Editing a nanobody against a Spartinivicinus marinus protein

The starting design is a nanobody modelled with all three CDR loops against a transglycosylase SLT domain-containing protein from Spartinivicinus marinus. Every structure and every effect on binding described here is computed, not measured. Numbering runs sequentially along each chain, not by an antibody scheme.

Target: MATPCHAEDIPGAYLQVAKKVGVPASVLYAIANQESRWKVPVKHVNVSRPWPWTLNVRGESRRFHTRQAAYQNLLNELKNDPNCSCDVGIMQVNWRWHKYRFRSAWDALDPMKNLVAGATYLKEMHDTTGDWQQAVKKYHSPGKTPKQLKNAAIYLKGFKQQWKKLY

Starting nanobody: QVQLQESGGGLVQPGGSLRLSCAASGRTFSRYDASWFRQAPGKEREFVAVAFWIGGGTFYADSVQGRFTVSRDDAKNTVYLQMNSLKPEDTAVYYCAIGNFGPGEESYDYWGQGTQVTVSS

Co-folded model of the target and the binder:
């Protein structure tokens, strides 16, 4: 039998959340890879995957080995700006606009809670657009200025490279 | 509902061997990384070994490297830990866990109840 690695490369947690929320698992996993893919920081392991201990603060990507380290870094930013435009976690959910989806910054870093929040947001973007590629664009850059539309198109291109690996 | 159940623990002399098993019900191990952790009395739970789903690789804590072997049989929905050359320091409750988010304890979605391993002369 030919290897079915594209369809069977989606990790179980993503299948579970995709089914629960009502989004395609391949789209969800490709977004997670686009947002937080990192080579697992374990010696002699050659595996890359979406990484939950990931922040982006004002364009600066930050990766941490532990949830606690990511959490302390995020708390320091929130002390200075409680509405930090900080992308948080495995789905890079923006704190300023989406913090209401979480009970706390600690919860926002929980891989499953973050994944559900990101998937739910993706579903909402699909509900308004009727199209998964448009939903993906709006997930990253929902605005309508020329710069925001250009950023959305660049994001979609990166997303398609990740998505192609699953087919 | 997923439940993981470890078995194969017991009392063994130093230098001896044990094979632990972890069986899942309600959910397959397929598409999940499978890992072993252990907790000795008065200590924090620590990572022992992982069998990654993607890529098929394994990784071991330095303290068990070369003595323990983790393996998985996804068709039987079971993960194994072969423990050789056992030392008193290996005495602990051993837990299996599955997840997709990394090797740290906070990254695992499902945990077993644990099985006691005692290495005593």
């Amino acid at each position: 039998m030919a290897t079915p690695c594209h369809a069977e490369d989606i990790p179980g947690a993503y299948l579970q959340v995709a089914k629960k929320v009502g989004v395609p698992a391949s789209v969800l996993y490709a977004i997670a890879n686009q947002e937080s893919r990192w080579k697992v920081p374990v010696k002699h392991v050659n595996v890359s995957r979406p990484w939950p201990w990931t922040l982006n603060v004002r364009g600066e990507s930050r990766r941490f080995h532990t949830r606690q380290a990511a959490y302390q870094n995020l708390l320091n930013e929130l002390k200075n700006d409680p509405n930090c435009s900080c992308d948080v976690g495995i789905m890079q959910v923006n704190w300023r606009w989406h913090k209401y989806r979480f009970r706390s910054a600690w919860d926002a870093l929980d891989p499953m809670k973050n994944l559900v929040a990101g998937a739910t947001y993706l579903k909402e973007m699909h509900d308004t657009t009727g199209d998964w590629q448009q939903a993906v664009k709006k997930y990253h850059s929902p605005g309508k200025t020329p710069k925001q539309l250009k950023n959305a198109a660049i994001y979609l291109k990166g997303f398609k490279q990740q998505w192609k690996k699953l087919y | 509902q997923v439940q993981l159940q470890e078995s194969g623990g017991g009392l063994v002399q130093p230098g001896g061997s044990l094979r632990l098993s972890c069986a899942a019900s309600g959910r397959t191990f397929s598409r999940y990384d499978a890992s072993w952790f252990r907790q000795a009395p008065g200590k924090e739970r620590e990572f022992v070994a992982v069998a990654f789903w993607i890529g098929g690789g394994t990784f071991y804590a330095d303290s068990v490297q070369g003595r323990f072997t983790v393996s998985r049989d996804d068709a039987k929905n079971t993960v194994y830990l072969q423990m050789n050359s056992l030392k008193p320091e290996d005495t602990a409750v051993y837990y299996c866990a599955i997840g997709n988010f990394g090797p740290g304890e906070e990254s695992y979605d499902y945990w077993g109840q644990g099985t006691q391993v005692t290495v005593s002369s």

CDR1 lies along the target's Ile10 to Leu15 and forms a salt bridge to its Arg49. CDR2 covers target residues Asp9 to Pro11, Val42 and Val45, while CDR3 reaches a largely hydrophobic patch around Tyr14, Ile90 and Pro111. Each mutant is built from and compared with the template, the best design so far.

What does E106L do in CDR3, where Glu106 only grazes the target's Trp53, Arg67 and Trp106? The mutant ranks lower. It cannot be placed reliably, and such light contacts do not explain why.

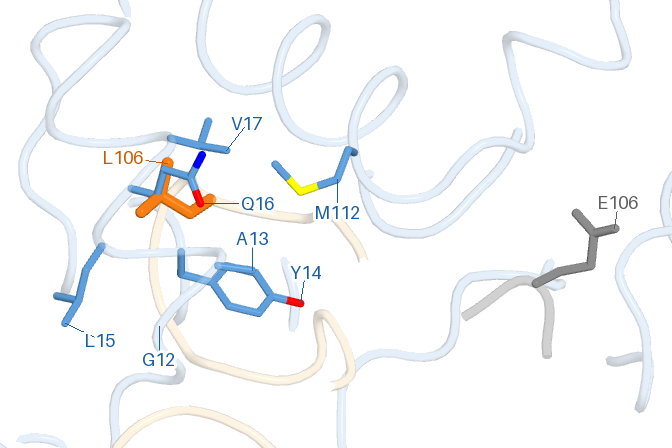
E106L laid onto the template's pose near target Gln16 and Met112, with the old side chain gray, the new one orange and target residues blue. These views use one predicted model apiece and draw its polar contacts as dashes; only those that persist from model to model count as bonds in the text.

In CDR1, Arg31 hydrogen-bonds to the backbone of the target's Ile10 and Gly12 and rests against Pro11 and Leu15. What follows from R31Y? Predicted affinity decreases, and the binding mode becomes uncertain. A rigid ring probably cannot mimic arginine's flexible reach to the backbone.

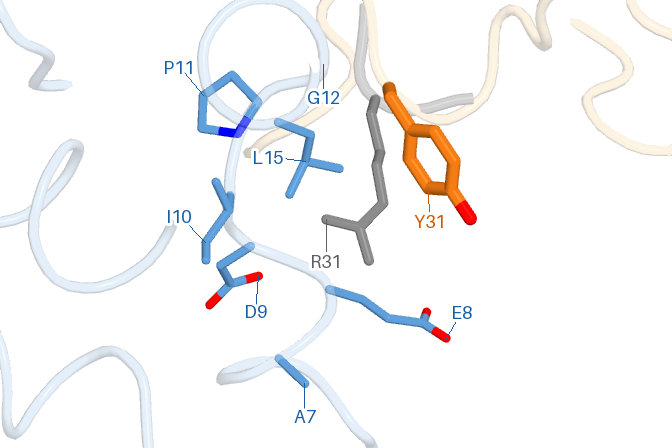
R31Y overlaid on the template's pose beside target Ile10, Pro11, Gly12 and Leu15.

Pro103 of CDR3 leans on the target's Trp51. How does P103S fare? The predicted effect is negative, with no dependable pose. Serine offers less nonpolar surface and may loosen the loop.

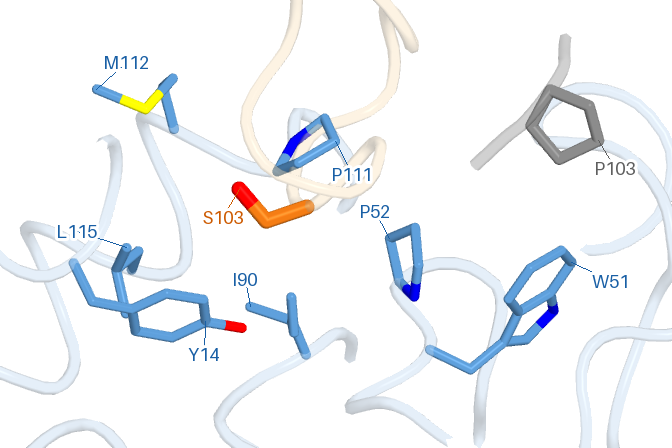
P103S overlaid near target Trp51 and Pro52.

What if Y32I and D33E are made together in CDR1, where Tyr32 lies over the target's Gly12 and Asp33 pairs with its Arg49? The modelled interaction gets weaker. The placement is unclear; losing the ring or lengthening the acid could each be responsible.

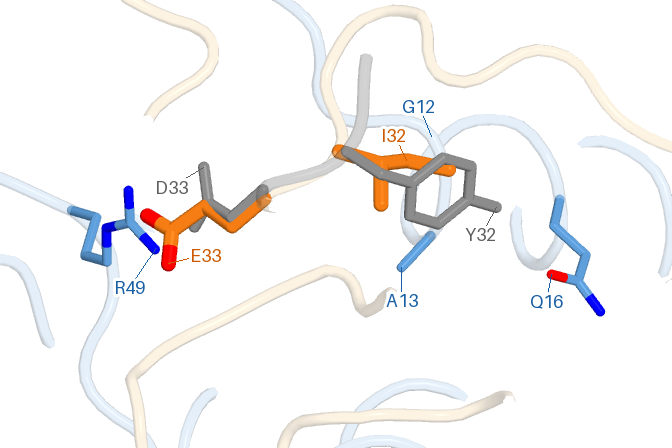
Y32I and D33E overlaid near target Gly12 and Arg49.

How does Y32N alone affect that contact with the target's Gly12? It is computed to be unfavorable and leaves the pose unresolved. Glycine exposes a flat stretch of backbone, which a ring may cover better than a smaller side chain.

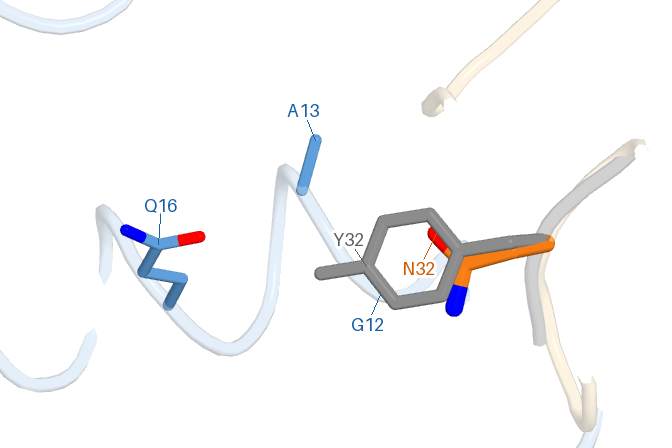
Y32N overlaid beside target Gly12, Ala13 and Gln16.

Ser107 in CDR3 just brushes the target's Trp53. What comes of S107G? Predicted affinity increases, and this mutant becomes the template. Gly107 makes equally little contact, but elsewhere Tyr32 gains a hydrogen bond to the target's Gln16, Ile54 meets its Asp9, and Asp109 meets its Met112. Glycine's backbone freedom may let the nanobody settle more closely.

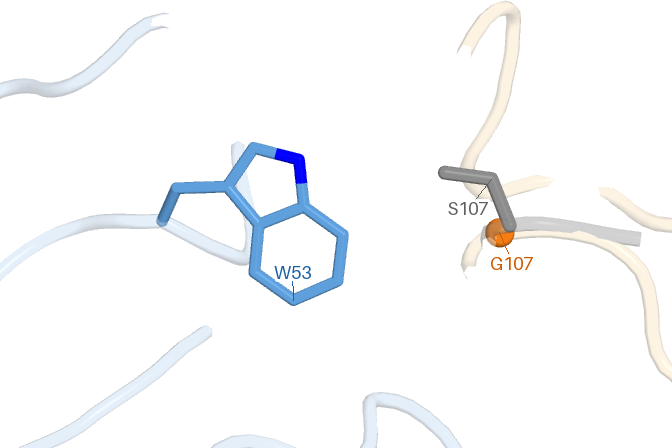
S107G beside target Trp53.

Phe101 of CDR3 sits among the target's Ala13, Tyr14, Ile90, Pro111 and Met112. What is the effect of F101L? The mutant ranks far lower and finds no reliable placement. Leucine is hydrophobic too, but presumably fills this pocket less well than a flat ring.

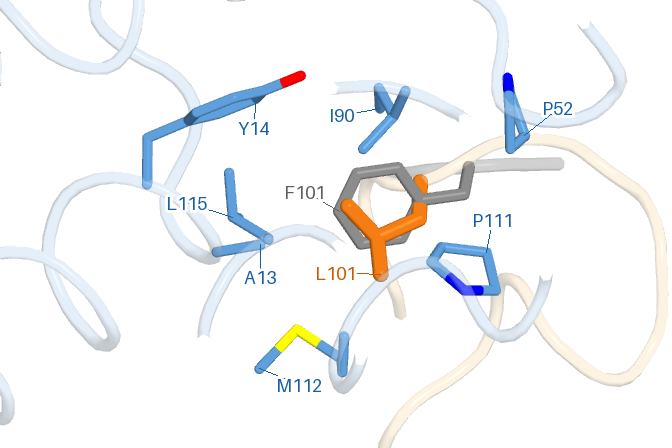
F101L overlaid among target Tyr14, Ile90, Pro111 and Met112.

In this template, Arg31 also hydrogen-bonds to the backbone of the target's Glu8. What does R31T do? The modelled interaction gets much weaker, and the pose is uncertain. Threonine is likely too short to reach the Glu8 and Ile10 backbone.

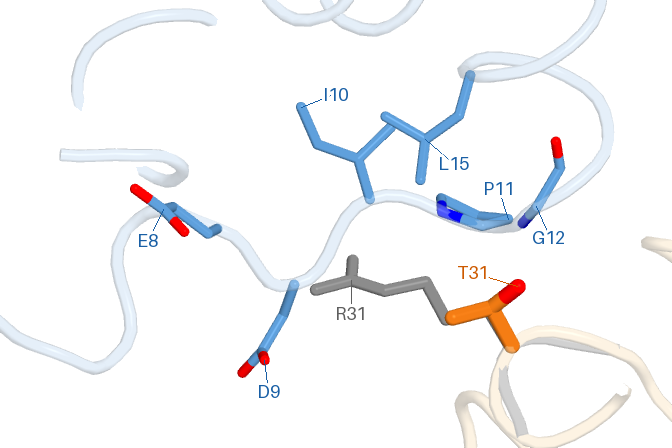
R31T overlaid near target Glu8, Ile10 and Gly12.

What about F101Y, which adds a hydroxyl to the ring lying against the target's Tyr14, Ile90 and Pro111? Predicted affinity decreases sharply. No clear binding mode emerges, perhaps because the pocket lacks room or a partner for the hydroxyl. With the leucine result, this suggests a close fit to phenylalanine.

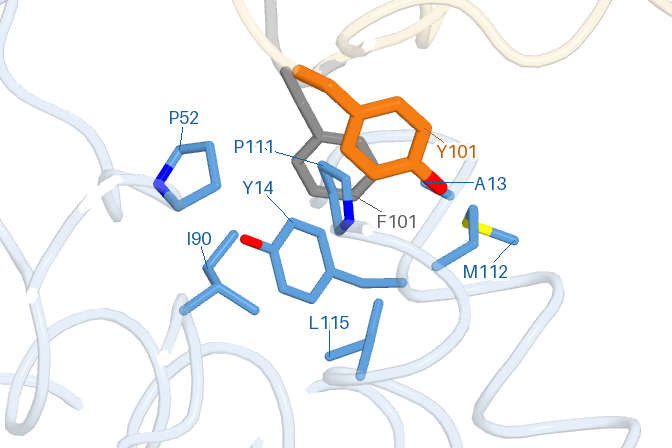
F101Y overlaid among target Tyr14, Ile90, Pro111 and Leu115.

How does R31Y fare with Gly107 present and Arg31 bonded to the target's Glu8, Ile10 and Gly12 backbone? The predicted effect is strongly negative, again without a trustworthy pose. Neither a bulky nor a short side chain appears to replace arginine's hydrogen bonds.

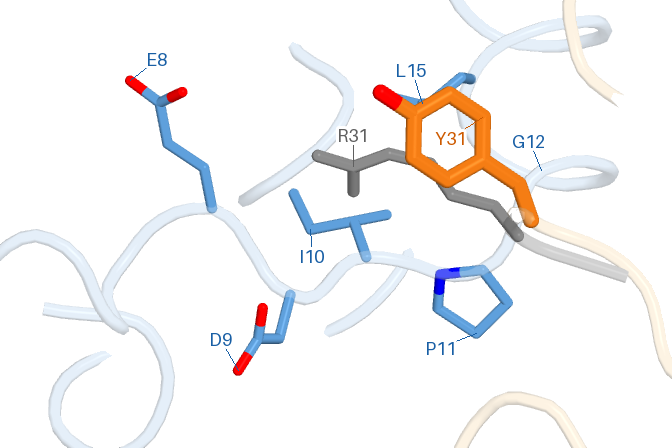
R31Y overlaid near target Glu8, Ile10 and Leu15.

In CDR3, Asn100 touches the target's Pro11 and hydrogen-bonds to its Gly12 and Ala13 backbone and to Arg49, while Glu106 now rests against its Trp53 and Arg67. What do N100D and E106Y do together? The pair is computed to be highly unfavorable. The pose is unresolved, and this mutant cannot separate the two edits.

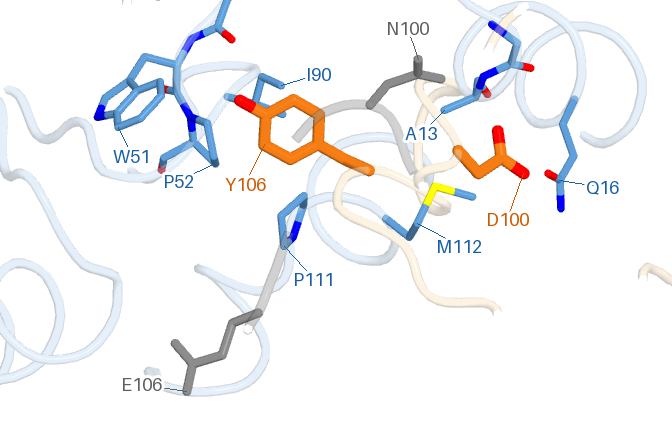
N100D and E106Y overlaid near target Gly12, Ala13, Trp51 and Met112.

What happens with N100D alone, at that same Gly12 and Ala13 backbone of the target? This mutant ranks far lower and cannot be placed with confidence. Aspartate keeps asparagine's shape but cannot donate a side-chain hydrogen bond, and it probably puts a charge in a sheltered spot. It could account for the preceding loss, leaving the effect of E106Y unknown.

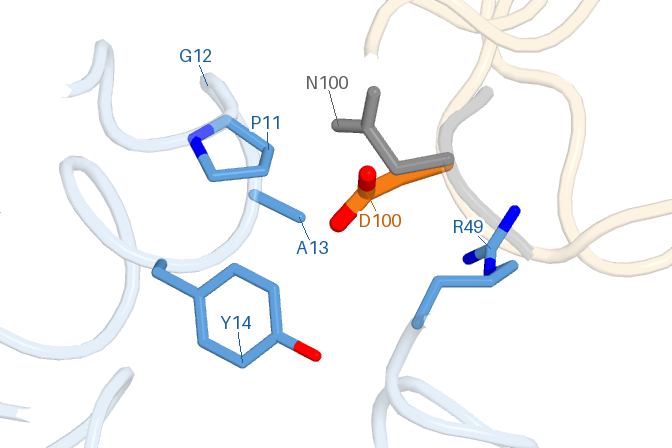
N100D beside target Pro11, Gly12, Ala13 and Arg49.

Phe59 in CDR2 lies against the target's Val42, Lys43 and Val45. What does F59V bring? The modelled interaction gets stronger, so the edit joins Gly107 in the template. Val59 keeps both valine contacts but lets go of Lys43, and Tyr32 loses a contact with the target's Ala13. A compact hydrophobe seems sufficient here, though the contacts do not explain the gain.

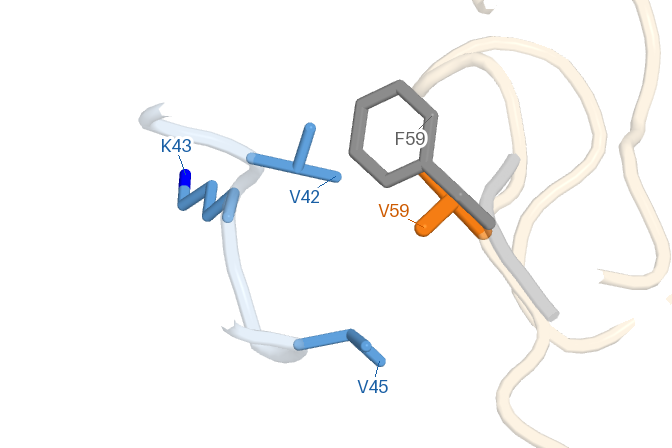
F59V beside target Val42, Lys43 and Val45.

Also in CDR2, Phe52 spans the target's Val45, Val47 and Arg49. How does the same swap, F52V, turn out? Predicted affinity decreases. Val52 loses both valines and only skims Arg49, so this position apparently needs the ring's reach.

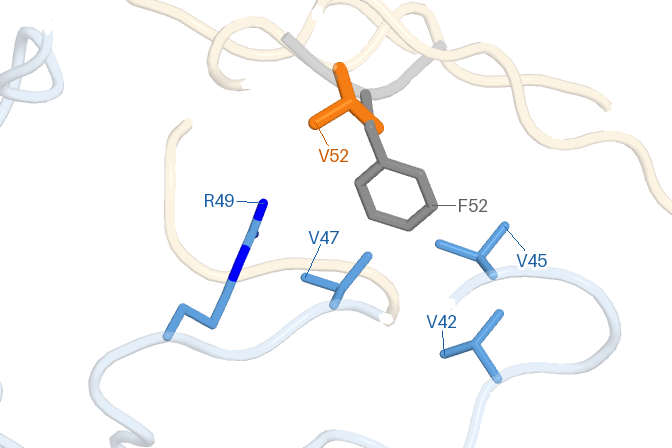
F52V near target Val45, Val47 and Arg49.

Tyr110, at the end of CDR3, hydrogen-bonds to the target's Gln16. What results from Y110N? The predicted effect is strongly negative, and the placement is uncertain. The shorter asparagine may fall short of Gln16, with nothing in this mutant to compensate.

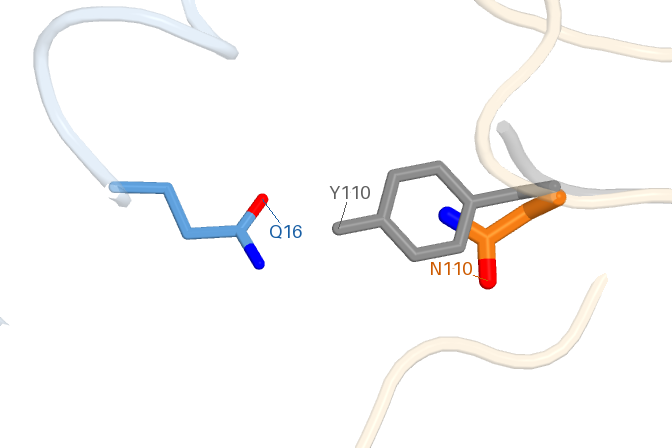
Y110N overlaid near target Gln16.

What if R31T is paired with G107A, where Arg31 bonds to the target's Ile10 and Gly12 backbone and Gly107 grazes its Trp53? The mutant ranks far lower, with no settled pose. R31T was damaging by itself earlier, so little can be inferred about alanine at 107.

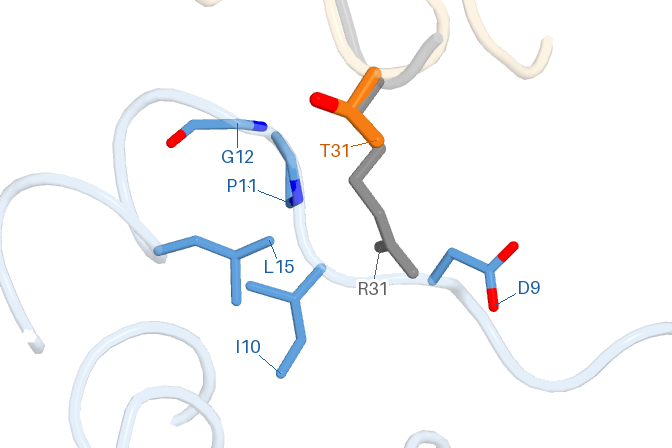
R31T overlaid near target Ile10, Pro11 and Gly12.

In CDR3, Asp109 touches the target's Met112 and Tyr110 bonds to its Gln16. What do D109L and Y110N do in combination? Predicted affinity increases, and both edits are carried forward. Leu109 keeps the Met112 contact, Asn110 has no lasting target contact, and the nanobody's Arg27 now hydrogen-bonds to Gln16. Since Y110N alone was much worse on the same template, D109L makes the difference, plausibly because leucine suits methionine better than a charged group does. Whether Asn110 helps is unknown, as D109L was not tried alone.

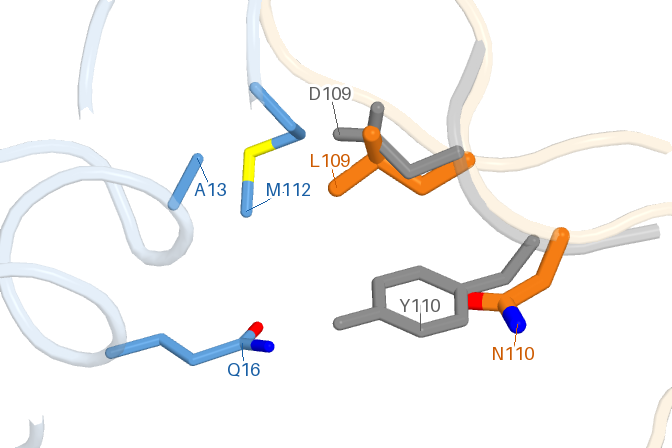
D109L and Y110N near target Ala13, Gln16 and Met112.

That mutant, carrying F59V, S107G, D109L and Y110N, is the best overall. It ranks far higher than the start, and its interface is predicted with confidence.

Final nanobody: QVQLQESGGGLVQPGGSLRLSCAASGRTFSRYDASWFRQAPGKEREFVAVAFWIGGGTVYADSVQGRFTVSRDDAKNTVYLQMNSLKPEDTAVYYCAIGNFGPGEEGYLNWGQGTQVTVSS

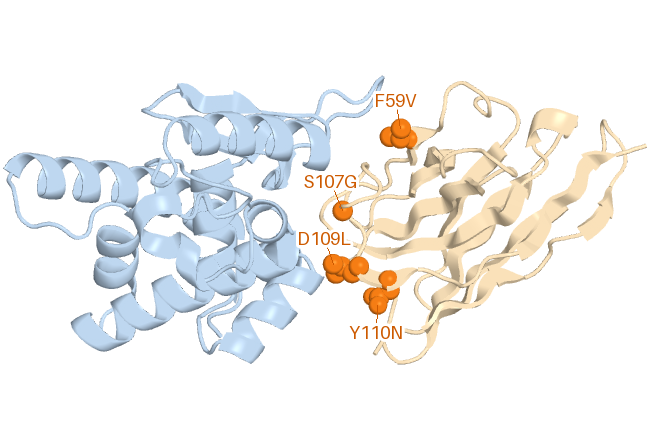
The whole final complex, with the target pale blue, the nanobody pale orange and the side chains that differ from the start as orange spheres.

The predictions favor a binder that satisfies the target's backbone from Glu8 to Ala13, using a long hydrogen-bond donor, arginine, at 31 and a neutral amide at 100. They favor phenylalanine at 101 for the pocket lined by the target's Tyr14, Ile90 and Pro111, and at 52 to span its Val45, Val47 and Arg49. Tyr32 and Pro103 also appear worth keeping. In the final model the binder's Asp33 and Glu106 form salt bridges with the target's Arg49 and Arg67.

Around that core, the models prefer a compact hydrophobe at 59, glycine at 107 and, at least alongside Asn110, leucine at 109 against the target's Met112. They disfavor tyrosine or threonine at 31, a negative charge at 100, leucine or tyrosine at 101, valine at 52, leucine at 106, and replacing Tyr110 with asparagine without a compensating edit.